The starting design was a 64-residue minibinder set against a LuxR family transcriptional regulator from Bacteroidota. All structures and binding changes described here were computed, not observed in an experiment.

Target: MDNIHPDDQLYFIQFEQKLAIFFRELSIEKILKYKVQYDFRIKDINGKYKRILHQLTIIEHDEYKNLLRSFGIHTDISHIKKDGKPELSFIGFDGEPSFHNIPVESTLFLPAKELFTKREKEVLKLVVNGFLSSEIAERLFISLHTVNTHRKNILRKSNCSTLPELISKTIKEGWV

Starting design: MKVVKVGNILNLTLEDMKKLAEKVEEYSEDGIDEVILKDKDDDSDFDEDDLSGKFVAIANLKDF

Modelled complex:
């Protein structure tokens, strides 16, 4: 997990969860007719990020649909996809339909403790209570620049574009 | 180490992946612990610093 790019880690976790759900819902005769495909960024030995394509298939299951063995291949695709969000697809064969770019929620089911740093949670609590960035800076004994950096990170991690959206989502998810 | 050529490493078919899985198991039984994948049109020599298409794994899902 530590080698996976921070912005891709929640995508990776959700992809693995959706993979499990997909195969659990398939009828048994379709399990061996699908290839799973997703990408994410990983840090190489030189500290540079490379984008890896993961192609995976199930090669063994039992009569109760328990998945026993899988086979996976990693390929560096940095020359094809430089930037952009990780994408998950289920590719069907032998007449089965394919499902591309499966939607995920980057903030789904993560408690605030795991989603935000300690400092970000302090800033978020004050934002939800209506404090201005300058007031937050005074209360937490940090610079206004630092508060604005935290606010930017909070919006990114929560997948929110606006302050009203952030406040609404924070209340719904119980982050503070 | 073995080099295995495939038709398109960026979009492997299920048949390709199943054949590769069988080969990986056979190589493992013969004591070979590294398999390198190349596109069939790739005539380049092996380069140990080139990690493209290099990682292949069979995972036992029951144990994890």
């Amino acid at each position: 997990m530590d080698n996976i790019h921070p912005d891709d880690q929640l995508y990776f976790i959700q992809f693995e969860q959706k993979l499990a759900i997909f195969f659990r819902e398939l009828s048994i005769e379709k399990i061996l007719k699908y290839k799973v495909q997703y990408d994410f960024r990983i840090k190489d030995i030189n500290g540079k990020y490379k984008r890896i394509l993961h192609q995976l298939t199930i090669i063994e299951h039992d009569e109760y649909k328990n998945l026993l063995r899988s086979f996976g291949i990693h390929t560096d695709i940095s020359h094809i996809k430089k930037d952009g969000k990780p994408e998950l697809s289920f590719i069907g064969f032998d007449g089965e339909p394919s499902f591309h770019n499966i939607p995920v929620e980057s903030t789904l089911f993560l408690p605030a403790k795991e989603l935000f740093t300690k400092r970000e949670k302090e800033v978020l609590k004050l934002v939800v209570n209506g404090f201005l960035s300058s007031e937050i800076a005074e209360r937490l004994f940090i610079s206004l620049h630092t508060v604005n950096t935290h606010r930017k990170n909070i919006l990114r991690k929560s997948n929110c574009s606006t302050l009203p959206e952030l406040i609404s989502k924070t209340i719904k998810e119980g982050w503070v | 180490m073995k080099v295995v050529k495939v038709g398109n490493i960026l979009n492997l078919t299920l048949e390709d992946m199943k054949k590769l899985a069988e080969k990986v198991e056979e190589y493992s039984e013969d004591g070979i612990d590294e398999v390198i994948l190349k596109d069939k049109d790739d005539d380049s020599d092996f380069d140990e610093d080139d990690l493209s298409g290099k990682f292949v794994a069979i995972a036992n899902l029951k144990d994890f």

The binder's third strand paired with the target's sheet, with backbone hydrogen bonds from F55, A57, A59 and L61 to target H74, G72, S70 and L68, respectively. Its helix laid M17, L20 and A21 over target F71, while the loop from I9 to L12 held target K35 and Q55. Each trial modified the template, meaning the best design up to that point.

## Trial 1: L10E and A21L

Together, L10E and A21L were predicted to impair binding severely. Loop residue L10 had rested on target T75 and I80, and helix residue A21 on target I59 and F71. The variant could not be placed reliably, so a charge in a nonpolar patch and crowding under the helix were only possible explanations.

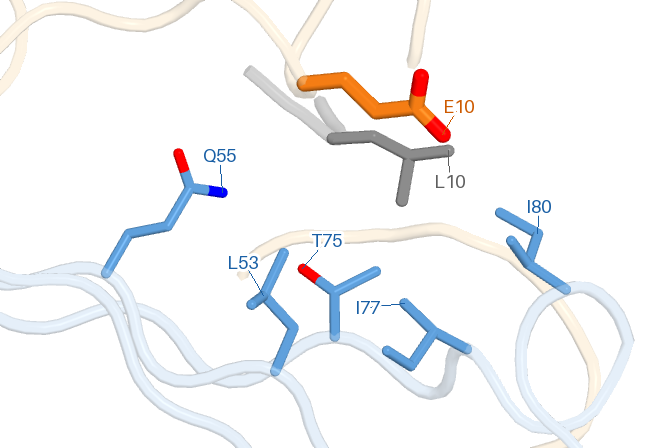
L10E overlaid on the earlier pose near target T75 and I80, with the old side chain gray, the new one orange and target residues blue. In every panel, a dashed line is a polar contact in that particular model; the text goes by what most predictions agree on, which may be fewer bonds.

## Trial 2: A21V

A21V was predicted to be tolerated, without a gain, and the template stayed. Valine touched target I59 and F71 as alanine had, but the binder shifted, losing hydrogen bonds to target L32 and G72 and gaining packing on T75, H79 and I80. The extra bulk apparently fitted at the price of some rearrangement.

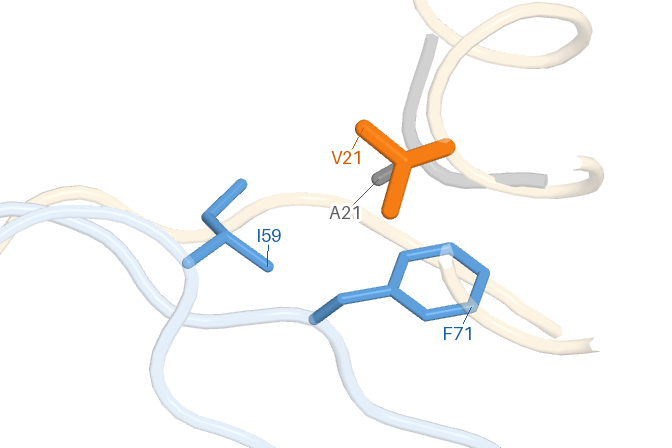
A21V beside target I59 and F71.

## Trial 3: L61S

Computed binding hardly moved with L61S, which was not kept. The strand leucine had packed along target L67 to S70 and bonded to the L68 backbone, whereas serine only grazed the surface. Binder F64 moved onto target I58 and L67, perhaps compensating.

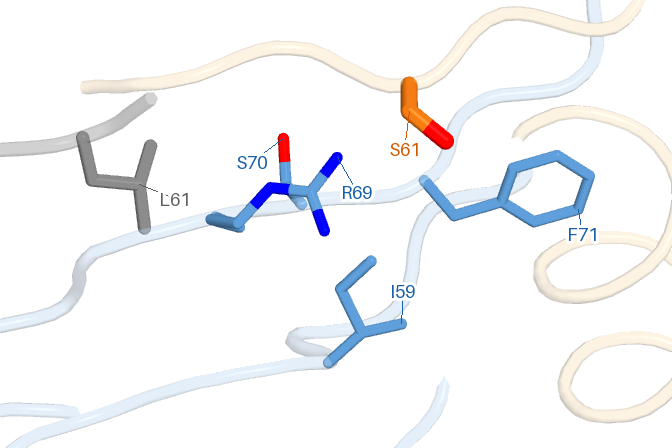
L61S near target I59, R69, S70 and F71, with the old binder overlaid on the new pose.

## Trial 4: K54L

K54L came out ahead in the prediction and became the template. The loop lysine had brushed target H74, and leucine only brushed target D76 and H79. The larger change was a slide in strand pairing: binder I58 now bonded to target H74, N60 replaced A57 opposite target G72, and A57 packed on target T75. This new register probably mattered more than the leucine's own contacts.

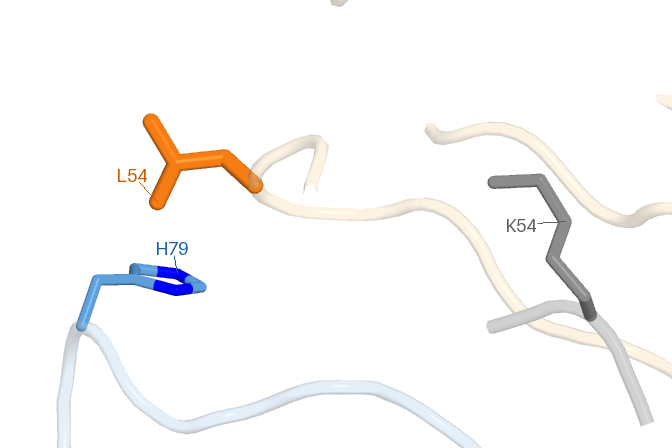
K54L near target H79, with the old binder overlaid on the new pose.

## Trial 5: F64I

F64I left computed binding about level and was set aside. At the binder's tail, isoleucine gave up phenylalanine's contact with target I58 but kept the packing along L67 to S70 and the backbone bond to L68. An aromatic ring seemed unnecessary here.

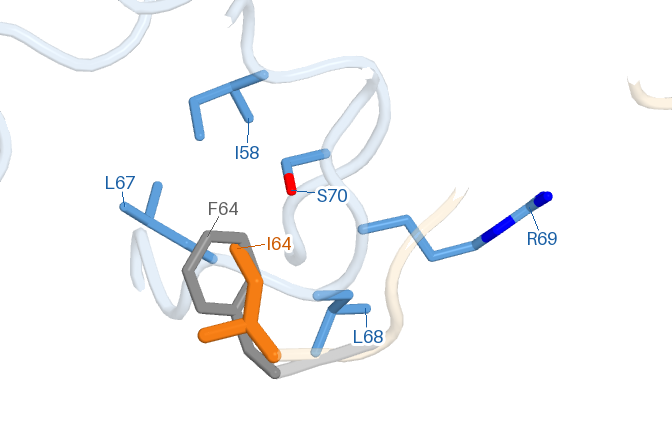
F64I against target I58 and L67 to S70.

## Trial 6: S52W

S52W was expected to hurt binding and was dropped. The loop serine had no lasting target contact. Tryptophan reached target K50, but binder A57 lost its packing on target T75, suggesting that a peripheral contact came at the strand's expense.

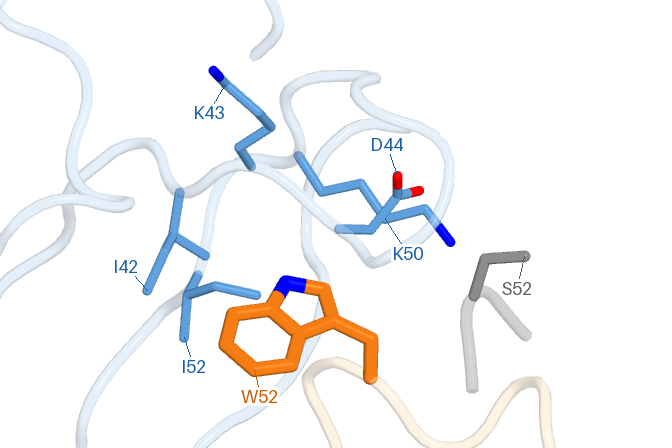
S52W near target K50 and I52, with the old binder overlaid on the new pose.

## Trial 7: N60F

Computed binding went up with N60F, and it joined the template. Asparagine had contributed only a backbone bond to target G72. Phenylalanine kept it and packed on target H54, G72, I73 and H74, although binder L14 lost touch with target Y34. Since glycine has no side chain, the ring plausibly filled open space between the histidines.

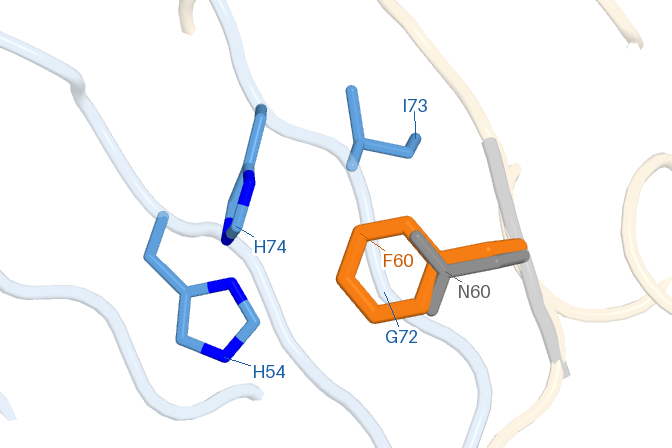
N60F among target H54, G72, I73 and H74.

## Trial 8: L37I, A57V, F60Y and F64R

The combination of L37I, A57V, F60Y and F64R fell far behind in the prediction. On the binder's strands, I37 loosened from target I73, V57 added contact with it, and Y60 kept its backbone bond but lost the ring packing. R64 hydrogen-bonded to target S70 while covering less surface. The lost packing at binder position 60 was a plausible cause, though no substitution was isolated.

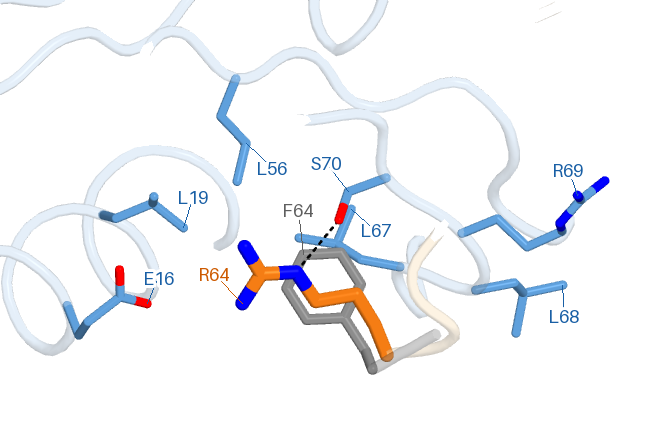
F64R near target L67, L68, R69 and S70.

## Trial 9: N11D and L20I

N11D with L20I was predicted to be highly damaging. In the loop, aspartate turned a hydrogen bond to target K35 into a salt bridge, and in the helix, isoleucine still met target F71. However, binder L10, K18 and F60 lost contacts with target T75, L32 and H54, respectively. These scattered losses may have outweighed the charge pair, but could not be assigned to either substitution.

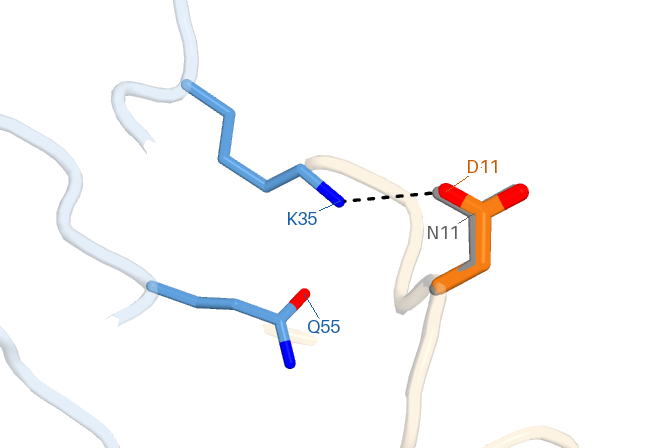
N11D beside target K35 and Q55.

## Trial 10: L10K and F64L

Computed binding went down with L10K and F64L, so the template stood. Binder position 10 traded target T75 for I80, while L64 behaved much like the tolerated isoleucine, losing only target I58. That cast suspicion on the charged lysine, without proving it responsible.

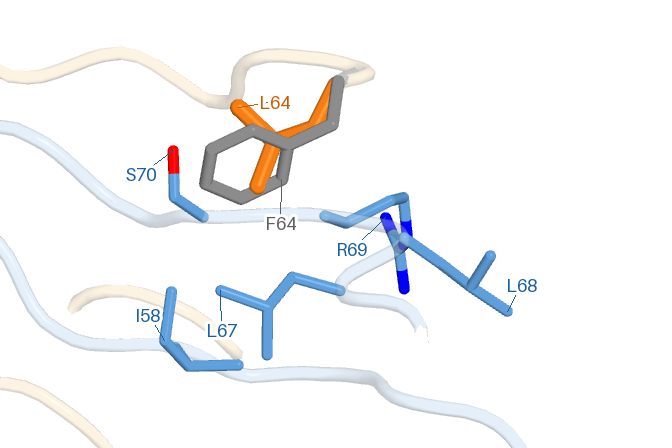
F64L against target I58 and L67 to S70.

## Trial 11: L54H and K62S

L54H and K62S were jointly predicted to be advantageous, and both were carried forward. Histidine skimmed target D76 and H79, where leucine no longer held a steady contact. On the strand, serine preserved the backbone bond to target S70. These small differences did not explain the gain.

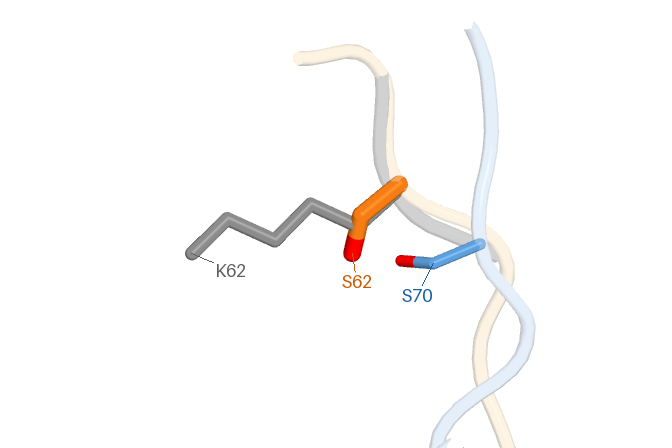
K62S opposite target S70.

## Trial 12: I9V

I9V made no appreciable difference to the prediction and was not adopted. Valine retained the loop's backbone bond to target Q55 and packed on target T75, so a slightly smaller branched hydrophobe seemed to serve equally well.

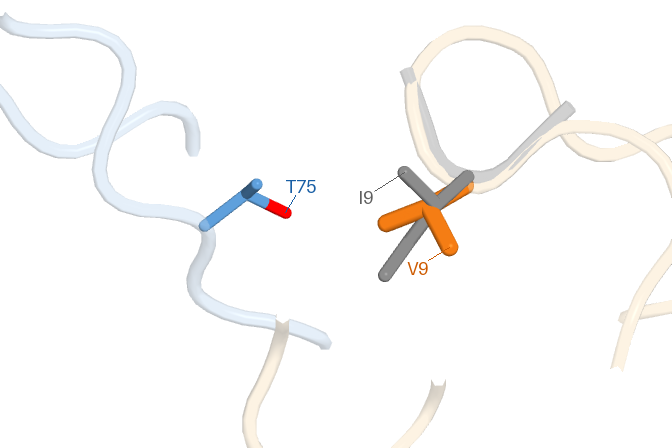
I9V beside target T75.

## Trial 13: L14P, K18R, D42N and F64I

L14P, K18R, D42N and F64I together were predicted to improve binding, giving a new template. Proline, which often suits a helix's first turn, exchanged target K33 for Y34 and kept F93. Arginine retained the bond to the target L32 backbone and added packing on I59. N42 stayed off the interface, and I64 behaved as before.

The binder's loop also rearranged: L10 gained a backbone bond to target K35, while the bonds from N11 to target K35 and L12 to target Q55 disappeared. The helix substitutions were plausible contributors, but neither was tested alone.

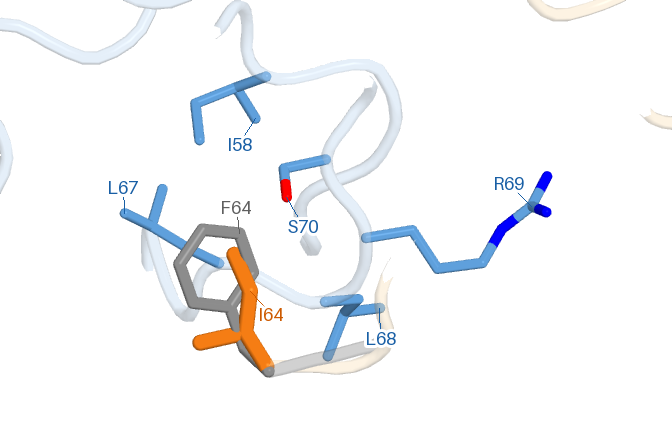
F64I alongside target I58 and L67 to S70.

## Trial 14: I9D

I9D sent computed binding sharply down. Isoleucine had bonded through its backbone to target Q55 and by now also packed on T75. Aspartate held neither, and binder L10 and F55 lost contacts with target K35 and I80, respectively. Given that valine was tolerated, this position appeared to need a nonpolar side chain to seat the loop.

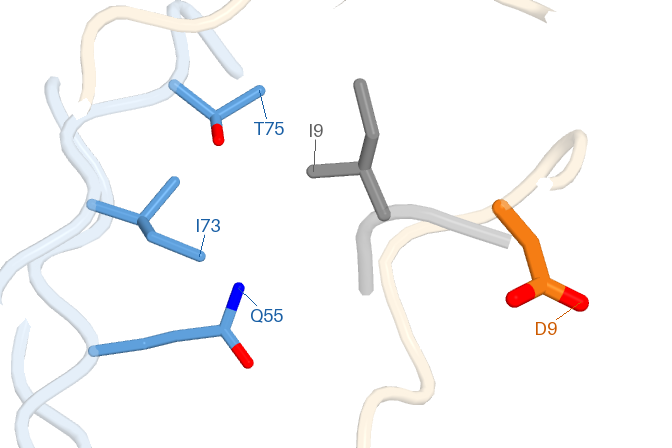
I9D near target Q55, I73 and T75.

## Trial 15: A57E and F60I

A57E plus F60I was expected to hurt binding badly. Glutamate lost alanine's packing on target T75, and isoleucine lost all of phenylalanine's steady contacts, including the backbone bond to target G72. Either a charge at a close-packed site or removal of the flat ring could have unsettled the strand.

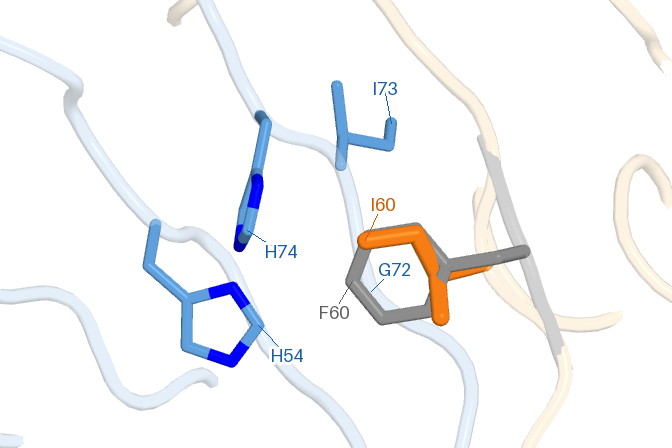
F60I near target H54, G72, I73 and H74.

## Trial 16: L10Y and L37M

The variant with L10Y and L37M came out behind in the prediction. Tyrosine kept leucine's contacts and also reached target L53 and I77, but methionine left target I73 and only grazed F71. Binder F55 also lost target I80. Broader loop contact apparently did not offset looser packing elsewhere.

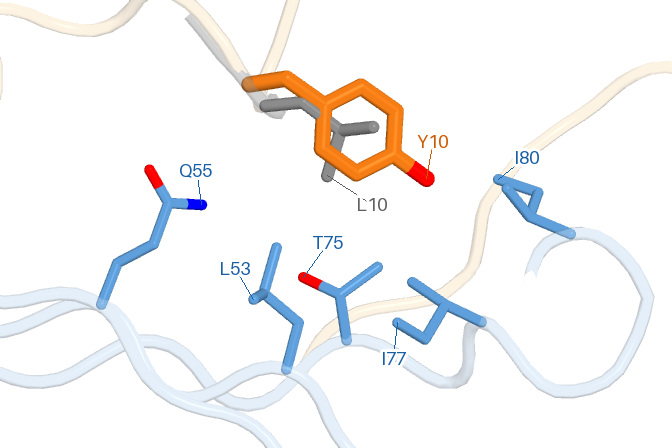
L10Y among target L53, T75 and I77.

## Trial 17: S62R and I64K

S62R and I64K were predicted to impair binding and were discarded. Both backbone bonds survived, and binder D63 gained a salt bridge to target R69. Lysine, however, packed only on target L68, where isoleucine had covered L67 to S70. The tail seemed better served by a hydrophobe, though the arginine may have contributed.

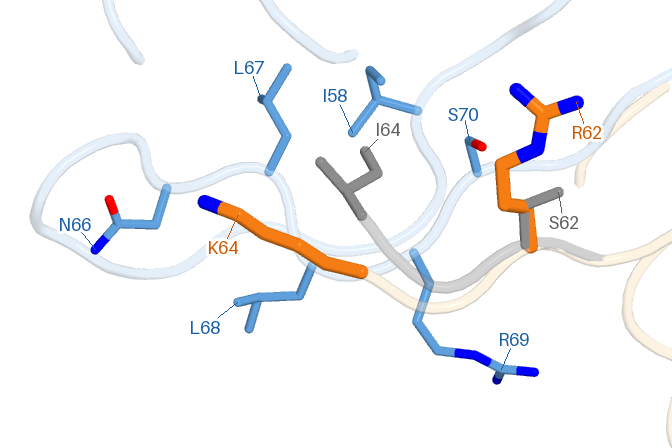
S62R and I64K along target L67 to S70.

## Trial 18: P14L and A21L

With P14L and A21L, computed binding dropped steeply. L14 traded target Y34 for K33 and T57, and the loop regained its earlier hydrogen bonds. L21 still touched target I59 and F71, but binder R18 lost target I59 and binder E25 lost its salt bridge to target R69. Leucine at position 21 may have pushed the helix away, although it was never tested alone.

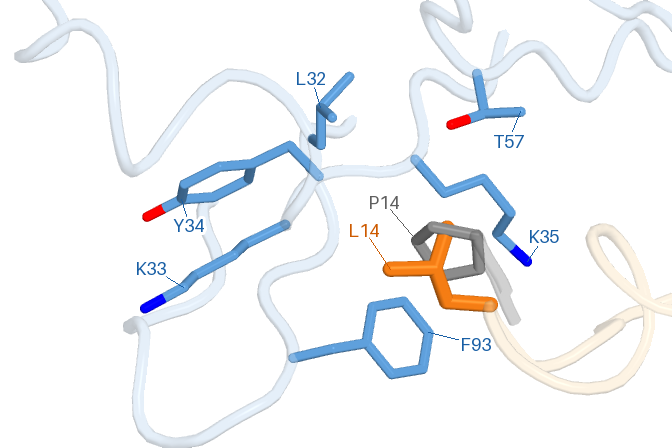
P14L near target K33, Y34, T57 and F93.

## The overall best design

The template from trial 13 finished first, far ahead of the start in predicted binding and with a confidently modelled interface. It carried L14P, K18R, D42N, K54H, N60F, K62S and F64I.

Final design: MKVVKVGNILNLTPEDMRKLAEKVEEYSEDGIDEVILKDKDNDSDFDEDDLSGHFVAIAFLSDI

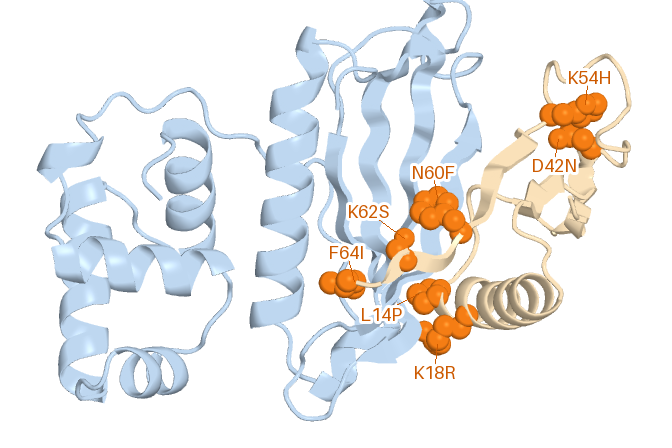
The final complex, with the target pale blue, the binder pale orange and side chains that differ from the start as orange spheres.

The predictions favored a strand pairing binder positions 58, 60, 62 and 64 with target H74, G72, S70 and L68. The clearest side-chain gain was phenylalanine at binder position 60, between target H54 and H74. Variants with tyrosine or isoleucine there fared poorly, though both carried other changes. Position 64 suited phenylalanine or isoleucine.

Target F71 and its neighbors called for a nonpolar helix face, supplied by binder M17, L20, V24 and a small residue at 21, flanked by R18 bonding to the target L32 backbone and E25 pairing with target R69. Around target I73 and T75, the favored designs kept binder L10, L37, A57 and a branched hydrophobe at 9.

The predictions argued against aspartate at binder position 9 and tryptophan at 52. Less conclusively, they disfavored leucine at 21 and charges at 10, 57 and 64. Variants that gained a salt bridge while losing packing came out behind.